The starting design was a 119-residue nanobody (VHH) directed against a PemK/MazF family toxin of a type II toxin-antitoxin system from Thermoplasmata, and it sat against the target with all three CDRs and part of its framework. All structures and binding changes described here were predicted by computation, and none was observed experimentally.

Target sequence: MIIENLQIWSADVWFEEGTQSKPRPVIVVDSVSYSILQLTSKTEREGYVIKDWEKAGLRKPSVIRTDRLVILRESDFKDYVGTLTERDVEGFLTYLRSNPPYH

Starting nanobody: QVQLQESGGGLVQSGGSLRLSCAASRNIPSFLITGWYRQAPGNQRELVASILLADLIAYVDSVKGRFTISRDIAENTVYLQMNSLNPEDTAVYYCKGQLYEGGRPHDYWGKGTQVTVSS

A model of the two together, with the target as the first chain:
């Protein structure tokens, strides 16, 4: 299983102790450390709103959350979903430069 | 092209401190991820600390509270402040930068700087 930068995967992300949840979409930002950002279909959530979500392999309009960088283990990754289109990569990078997540 | 140059390594006694620097030939905000990785003999290269473009920082658990990653955009440099060093921190430390070019992400690595912590 090869996990590469800027790929979207279905993965287990554990924030709450004792809660079993189904895998959720994540985008890989560092494939060496398995660092990721979560995606959410709750479009009111602050983050980068994906324009071409269907071409990216997502089933719903989705937002890349930019409020928390998470390190996973390789075993947390389940299924490859897809990749962002070029315009969404550019939009995501522009968003990050313009919208720092602190203060 | 893209060049990353580490400095600040050396020999230090247990409990001591070192500050590593990584000078980049590209503006630091051009990188999606910048960070420090280390490799001890016989081990795989592992993350120490990283900064995502929006100043999201991650640390491996073994360095939390002891190491601090930071960046100076004006000096085009990423830093790793390492405090309370112990012999298990002995490794070659590498700076990495990830750029999106030509329709794909690319990882660029420095040549590394040796950190040796004596007991």
């Amino acid at each position: 299983m090869i996990i590469e930068n800027l790929q979207i995967w279905s993965a287990d992300v554990w924030f709450e102790e004792g809660t079993q949840s189904k895998p959720r979409p994540v985008i890989v930002v560092d494939s060496v450390s398995y660092s990721i950002l979560q995606l959410t279909s709750k479009t009111e959530r602050e983050g980068y709103v994906i324009k071409d979500w269907e071409k990216a392999g997502l089933r719903k309009p989705s937002v890349i959350r930019t409020d928390r960088l998470v390190i996973l283990r390789e075993s947390d990754f389940k299924d490859y979903v897809g990749t962002l289109t070029e315009r969404d990569v550019e939009g995501f990078l522009t968003y990050l430069r313009s919208n720092p997540p602190y203060h | 092209q893209v060049q990353l140059q580490e400095s600040g390594g050396g020999l230090v006694q247990s409990g001591g401190s070192l500050r590593l620097s990584c000078a980049a030939s590209r503006n630091i905000p051009s990188f999606l991820i910048t960070g420090w990785y280390r490799q001890a003999p016989g081990n795989q290269r592992e993350l120490v600390a990283s900064i995502l473009l929006a100043d999201l920082i991650a640390y491996v658990d073994s360095v939390k509270g002891r190491f601090t990653i930071s960046r100076d955009i004006a000096e085009n440099t990423v830093y790793l402040q390492m405090n309370s060093l112990n012999p298990e921190d002995t490794a070659v430390y590498y700076c990495k930068g990830q750029l999106y070019e030509g329709g794909r992400p690319h990882d660029y690595w420095g040549k590394g700087t040796q950190v040796t912590v004596s007991s």

Residues are numbered sequentially along each chain, not by an antibody scheme. CDR1 met the target's strand residue V29 and helix residues L93 and R97, while CDR2 lay across L37, the T66–L69 loop, L96 and P101. In CDR3, binder K96 formed a salt bridge with target D30, and binder Y100 rested on target L6, V89 and L93. Framework residues Y37, L47 and W109 covered the target's V32–S33 loop. Each mutant was made from, and compared with, the best design up to that point, termed the reference.

With P105F in CDR3, predicted binding held steady. Phenylalanine lay against target N5 and L6 just as proline had, so the larger ring found no new partner. Hydrogen bonding to target D30 passed from binder Y37 to Q98, and the mutation was not kept.

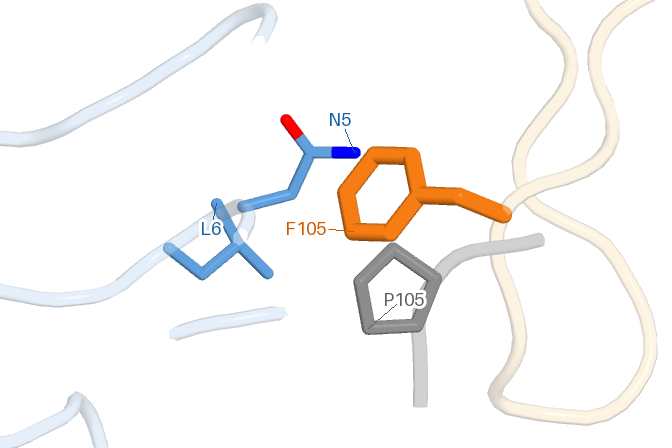
P105F beside target N5 and L6, with the old side chain in gray, the new one in orange and target residues in blue. The close-ups each come from a single predicted structure, whose polar contacts are dashed; some don't hold up in repeat predictions, and the text doesn't count them.

Should I33P be made in CDR1, recognition was predicted to deteriorate sharply. Isoleucine had touched target V29, whereas the mutant could not be placed reliably on the target. Proline lacks an amide hydrogen and restricts the backbone, which may have distorted the loop.

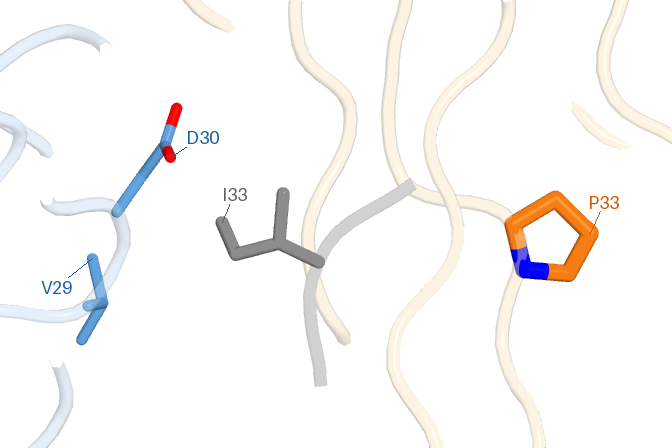
I33P laid onto the earlier design's pose, with target V29 and D30.

L56V in CDR2, compared with the reference, produced tighter predicted binding. Leucine had spread over target T66 to L69 and P101, while the shorter valine touched only R68 and L69. A compact hydrophobic group may have suited this loop better, although the lost contacts do not themselves explain a gain. This mutant became the reference.

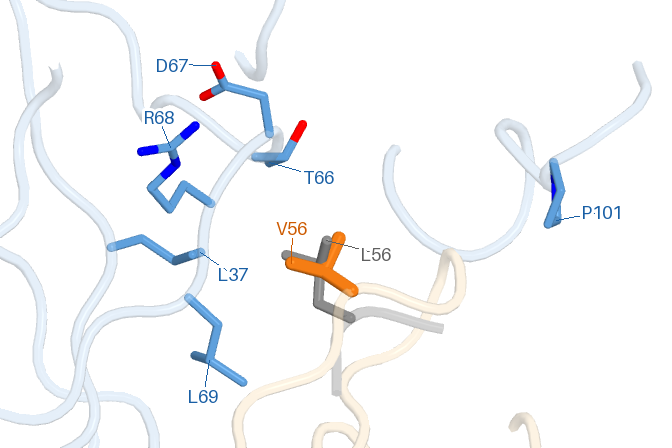
L56V with target L37, T66 to L69 and P101.

If D55Y was introduced into CDR2, binding was expected to weaken greatly. Aspartate had rested on target P101; tyrosine added P100 and a hydrogen bond to the N99 backbone, while binder L52 lost target V29. The new contacts apparently did not compensate for replacing a small, charged residue.

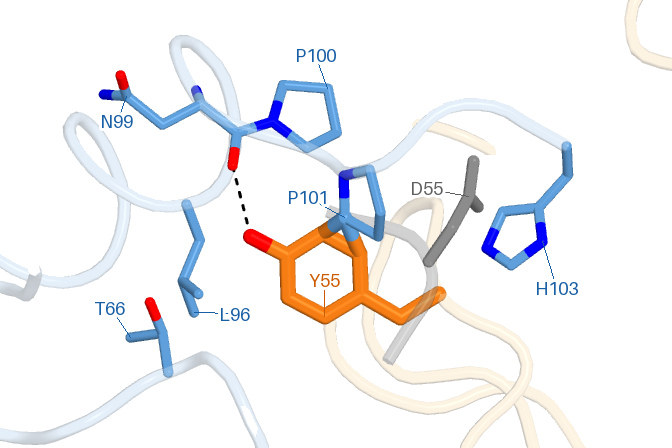
D55Y with target T66, L96, N99, P100, P101 and H103.

A54I, also in CDR2, was flagged as probably looser than the reference. Alanine had only grazed target L96 and N99, whereas isoleucine pressed against T66 and L96. Binder L52 again lost target V29, suggesting that the branched side chain displaced its neighbours.

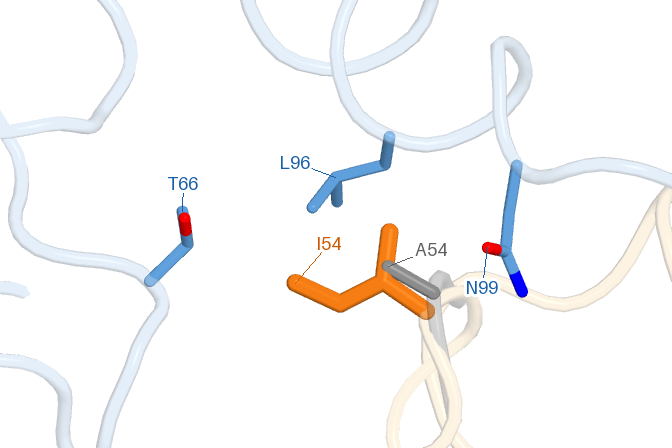
A54I with target T66, L96 and N99.

With L52I in CDR2, predicted binding weakened severely. Leucine had lain on the target's strand residues V29 and L37, and its isomer gave no dependable model of the complex. Since the two are similarly hydrophobic, the position of the branch probably mattered.

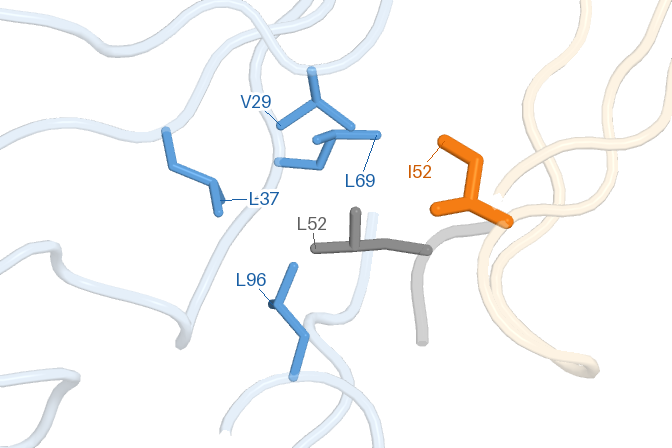
L52I with target V29, L37, L69 and L96.

Should K96M be made in CDR3, recognition was expected to deteriorate markedly. Methionine resembles lysine in shape but cannot form its salt bridge with target D30, and no credible binding arrangement emerged. The charge pair therefore appeared to anchor the interface.

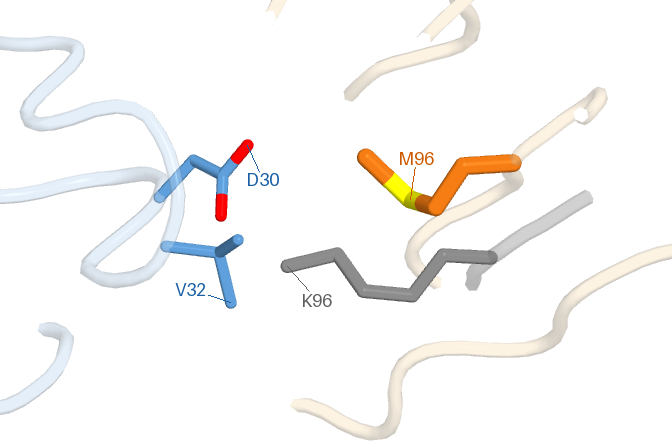
K96M with target D30 and V32.

D55I, set against the reference, produced far looser predicted binding. The CDR2 aspartate had touched target P101, and with isoleucine the placement of the nanobody became uncertain. Like tyrosine, isoleucine removed the carboxylate and added hydrophobic bulk, so the loop may have depended on aspartate for its shape or solvation.

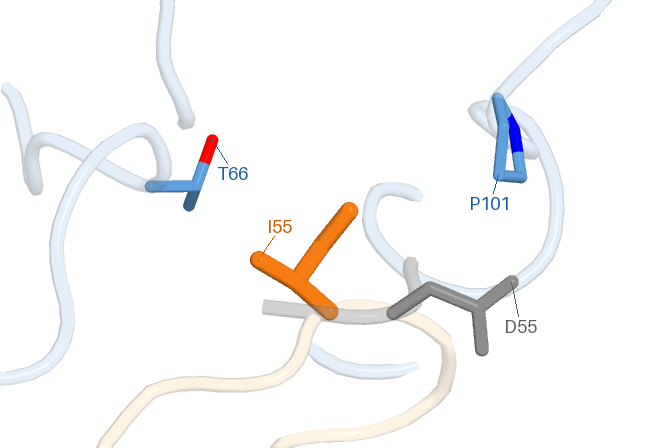
D55I laid onto the earlier design's pose, with target T66 and P101.

If S30V was introduced into CDR1, modelled binding weakened greatly. Serine had merely brushed target R97, yet the valine mutant had no reliable pose. So slight a contact does not explain the loss, which may instead reflect a change in loop conformation.

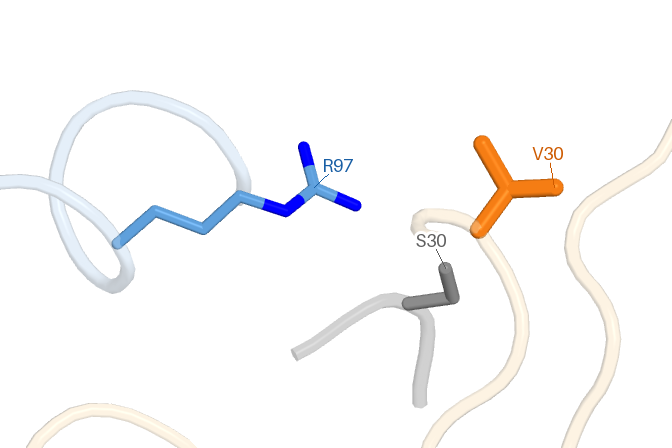
S30V laid onto the earlier design's pose, with target R97.

L32F in CDR1 emerged as probably looser than the reference. Phenylalanine kept the leucine's contacts with target V29, F92 and L93 and reached L96, and binder S50 gained a hydrogen bond to target S35. However, binder P29 lost its backbone hydrogen bond to target R97, and binder L52 and Q98 lost packing. The ring may have been accommodated at the expense of the surrounding fit.

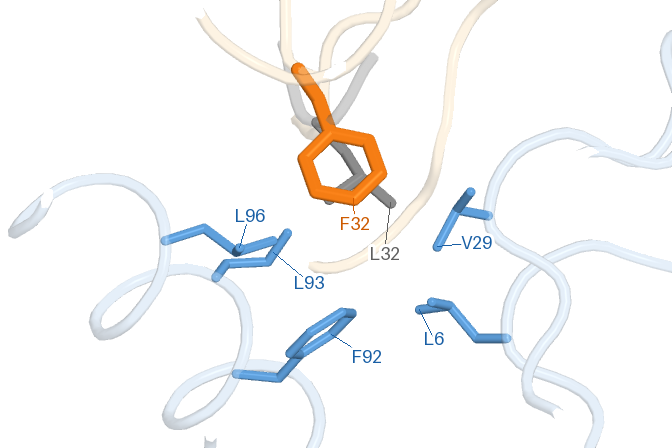
L32F with target L6, V29, F92, L93 and L96.

With L53R in CDR2, computed binding was essentially unchanged. Leucine had rested on L96 of the target helix, whereas arginine lay along N99 and P101 in the following loop. Gains and losses elsewhere seemed to balance, and the reference stood.

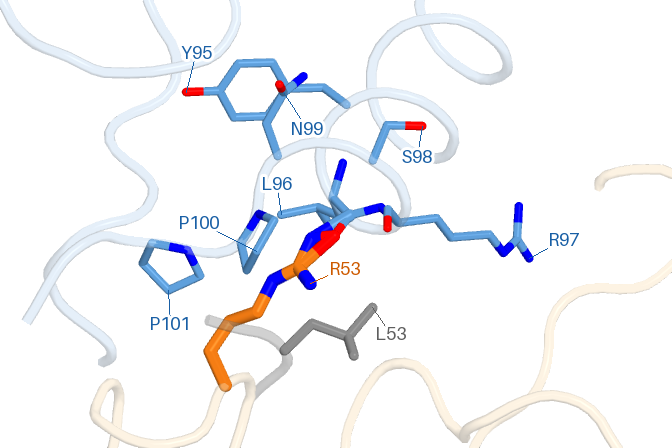
L53R, with the old binder laid onto the new pose, beside target Y95 to P101.

Should L52K be made, recognition was predicted to deteriorate drastically. The mutation put a charge where the CDR2 leucine had met target V29 and L37, and no trustworthy complex resulted. Together with L52I, this suggested that the site required both the hydrophobicity and the shape of leucine.

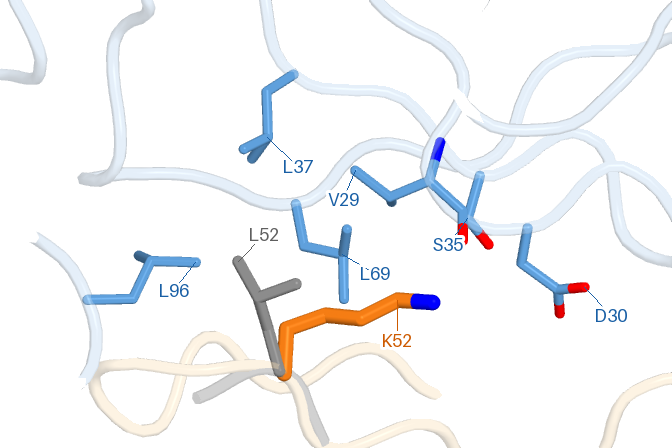
L52K laid onto the earlier design's pose, with target V29, D30, S35, L37, L69 and L96.

L53V, relative to the reference, produced equivalent predicted binding. Valine retained the contact with target L96, and the mutation was not adopted. As arginine had also been tolerated, this CDR2 position seemed to place few demands on its side chain.

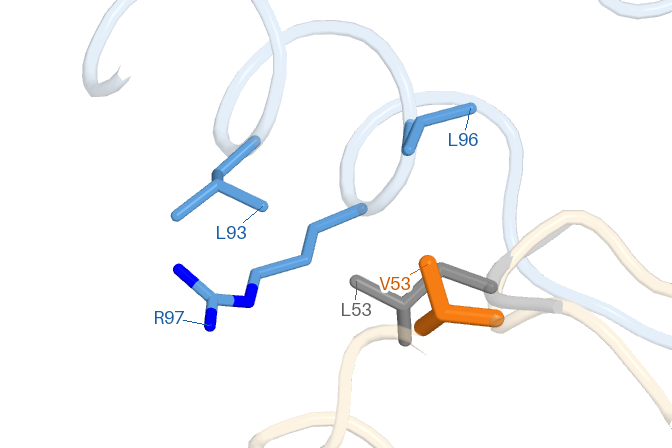
L53V with target L93, L96 and R97.

If A54S was introduced into CDR2, binding was predicted to improve. Serine settled against target L96, which alanine had scarcely reached, and binder Y37, L53 and V56 gained contacts with target S33, R97 and P101, respectively. Unlike isoleucine, the small, unbranched residue seemed to fill the space without dislodging binder L52 from target V29. This mutant, which retained L56V, became the reference.

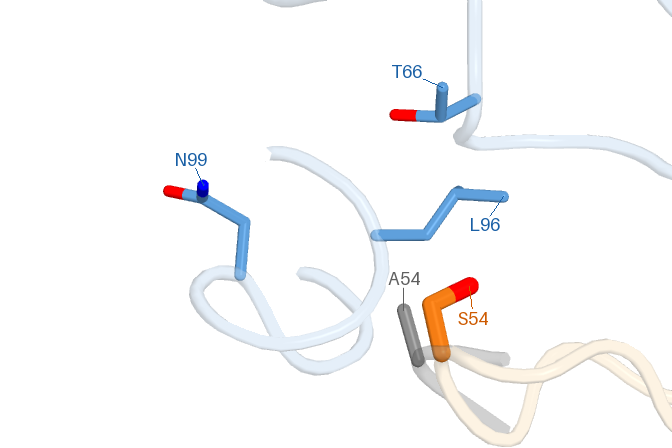
A54S with target T66, L96 and N99.

Q98V in CDR3 was flagged as probably tighter than the reference. Glutamine had packed against target N5 and hydrogen-bonded to the V29 backbone, whereas valine only skimmed N5, V29 and D30. The contacts do not account for the gain, though valine may have been cheaper to bury or may have steadied the loop. The mutation was carried forward alongside L56V and A54S.

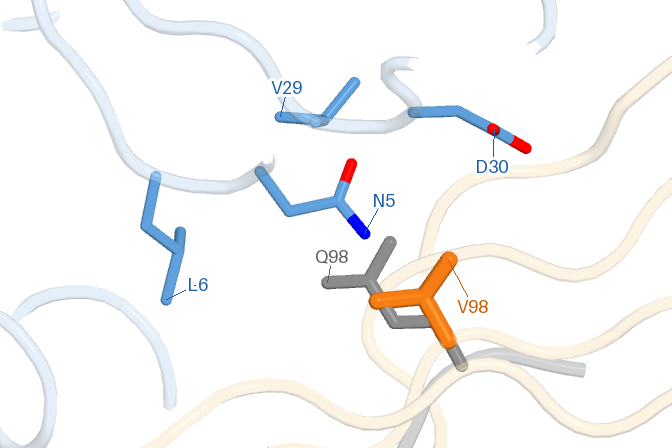
Q98V with target N5, L6, V29 and D30.

With S54T in CDR2, predicted binding weakened. Threonine still touched target L96, but despite some gains elsewhere, binder L52 lost target V29 and L96, and binder L32 lost target L93. Threonine and isoleucine both branch at the β-carbon, which suggests that this position had little room near the backbone.

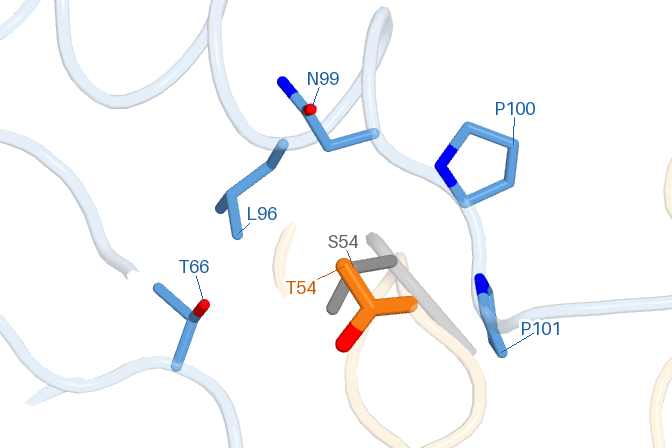
S54T with target T66, L96, N99, P100 and P101.

Should L32Y be made in CDR1, recognition was expected to continue largely unaltered. Tyrosine kept target V29 and L93, exchanged F92 for L6 and hydrogen-bonded to the V29 backbone. That bond may have offset the cost of an aromatic ring, although phenylalanine had been tested in an earlier reference. Leucine was retained.

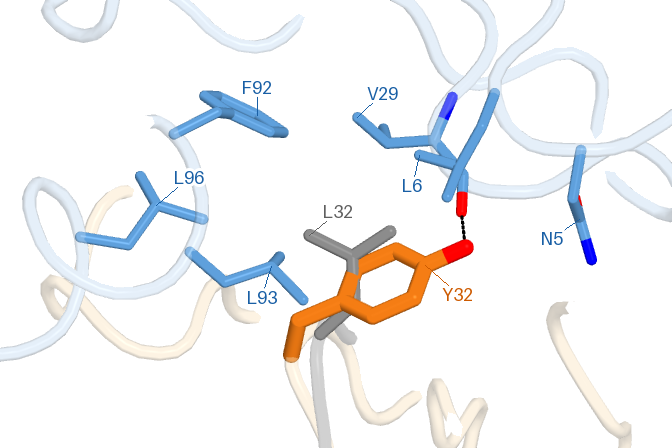
L32Y with target N5, L6, V29, F92, L93 and L96.

I33W in CDR1, compared with the reference, gave similar predicted binding. Tryptophan preserved the isoleucine's contacts with target V29, D30 and L69 and added S35, while binder A58 and K96 lost target I71 and V32, respectively. The position thus accepted bulk, though not proline, without apparent benefit, and the mutation was not kept.

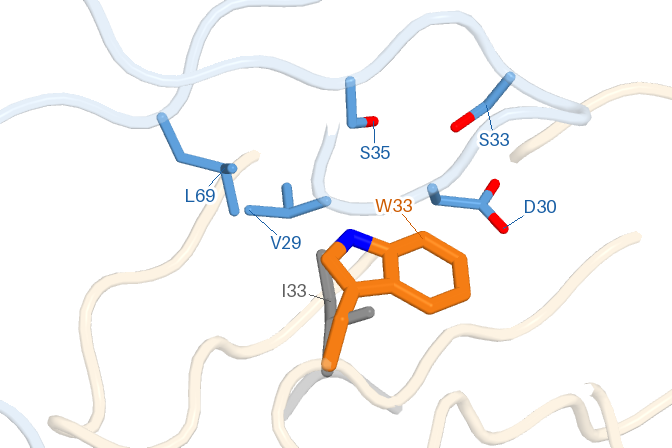
I33W with target V29, D30, S33, S35 and L69.

The best design overall combined L56V, A54S and Q98V. It was predicted to bind far better than the starting nanobody, and its interface was modelled with confidence.

Final nanobody: QVQLQESGGGLVQSGGSLRLSCAASRNIPSFLITGWYRQAPGNQRELVASILLSDVIAYVDSVKGRFTISRDIAENTVYLQMNSLNPEDTAVYYCKGVLYEGGRPHDYWGKGTQVTVSS

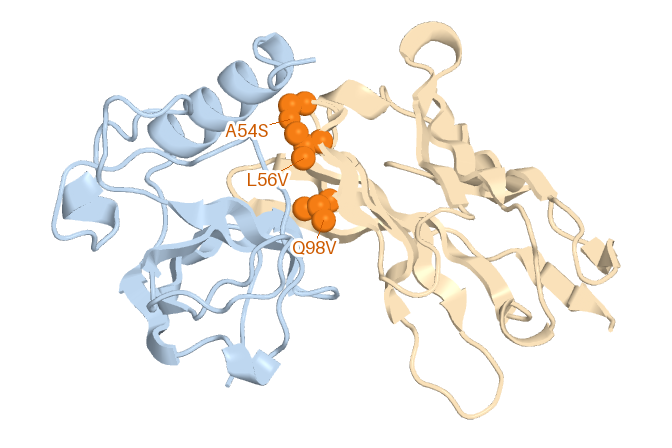
The final complex, with the target in pale blue, the binder in pale orange and side chains that differ from the start as orange spheres.

Taken together, the predictions favored a binder that covered the target's hydrophobic strand and helix surface while pairing a positive charge with target D30. That meant lysine at binder position 96, leucine at 52 against target V29, L37 and L96, and leucine at 32 against target V29, F92 and L93, with tyrosine an acceptable alternative at 32. Binder Y37, L47, A58, Y100 and W109 completed the interface but were not varied. Compact side chains were preferred at 54 (serine), 56 and 98 (valine), and the original serine at 30 and aspartate at 55 were best left in place. Positions 53 and 105 tolerated the substitutions tried, and 33 accepted a large aromatic residue.

The predictions argued against proline at binder position 33, phenylalanine at 32, β-branching at 30, 52 or 54, a charge at 52, hydrophobic bulk at 55 and loss of the charge at 96. On this surface, a larger side chain that reached more of the target was no guarantee of better predicted binding.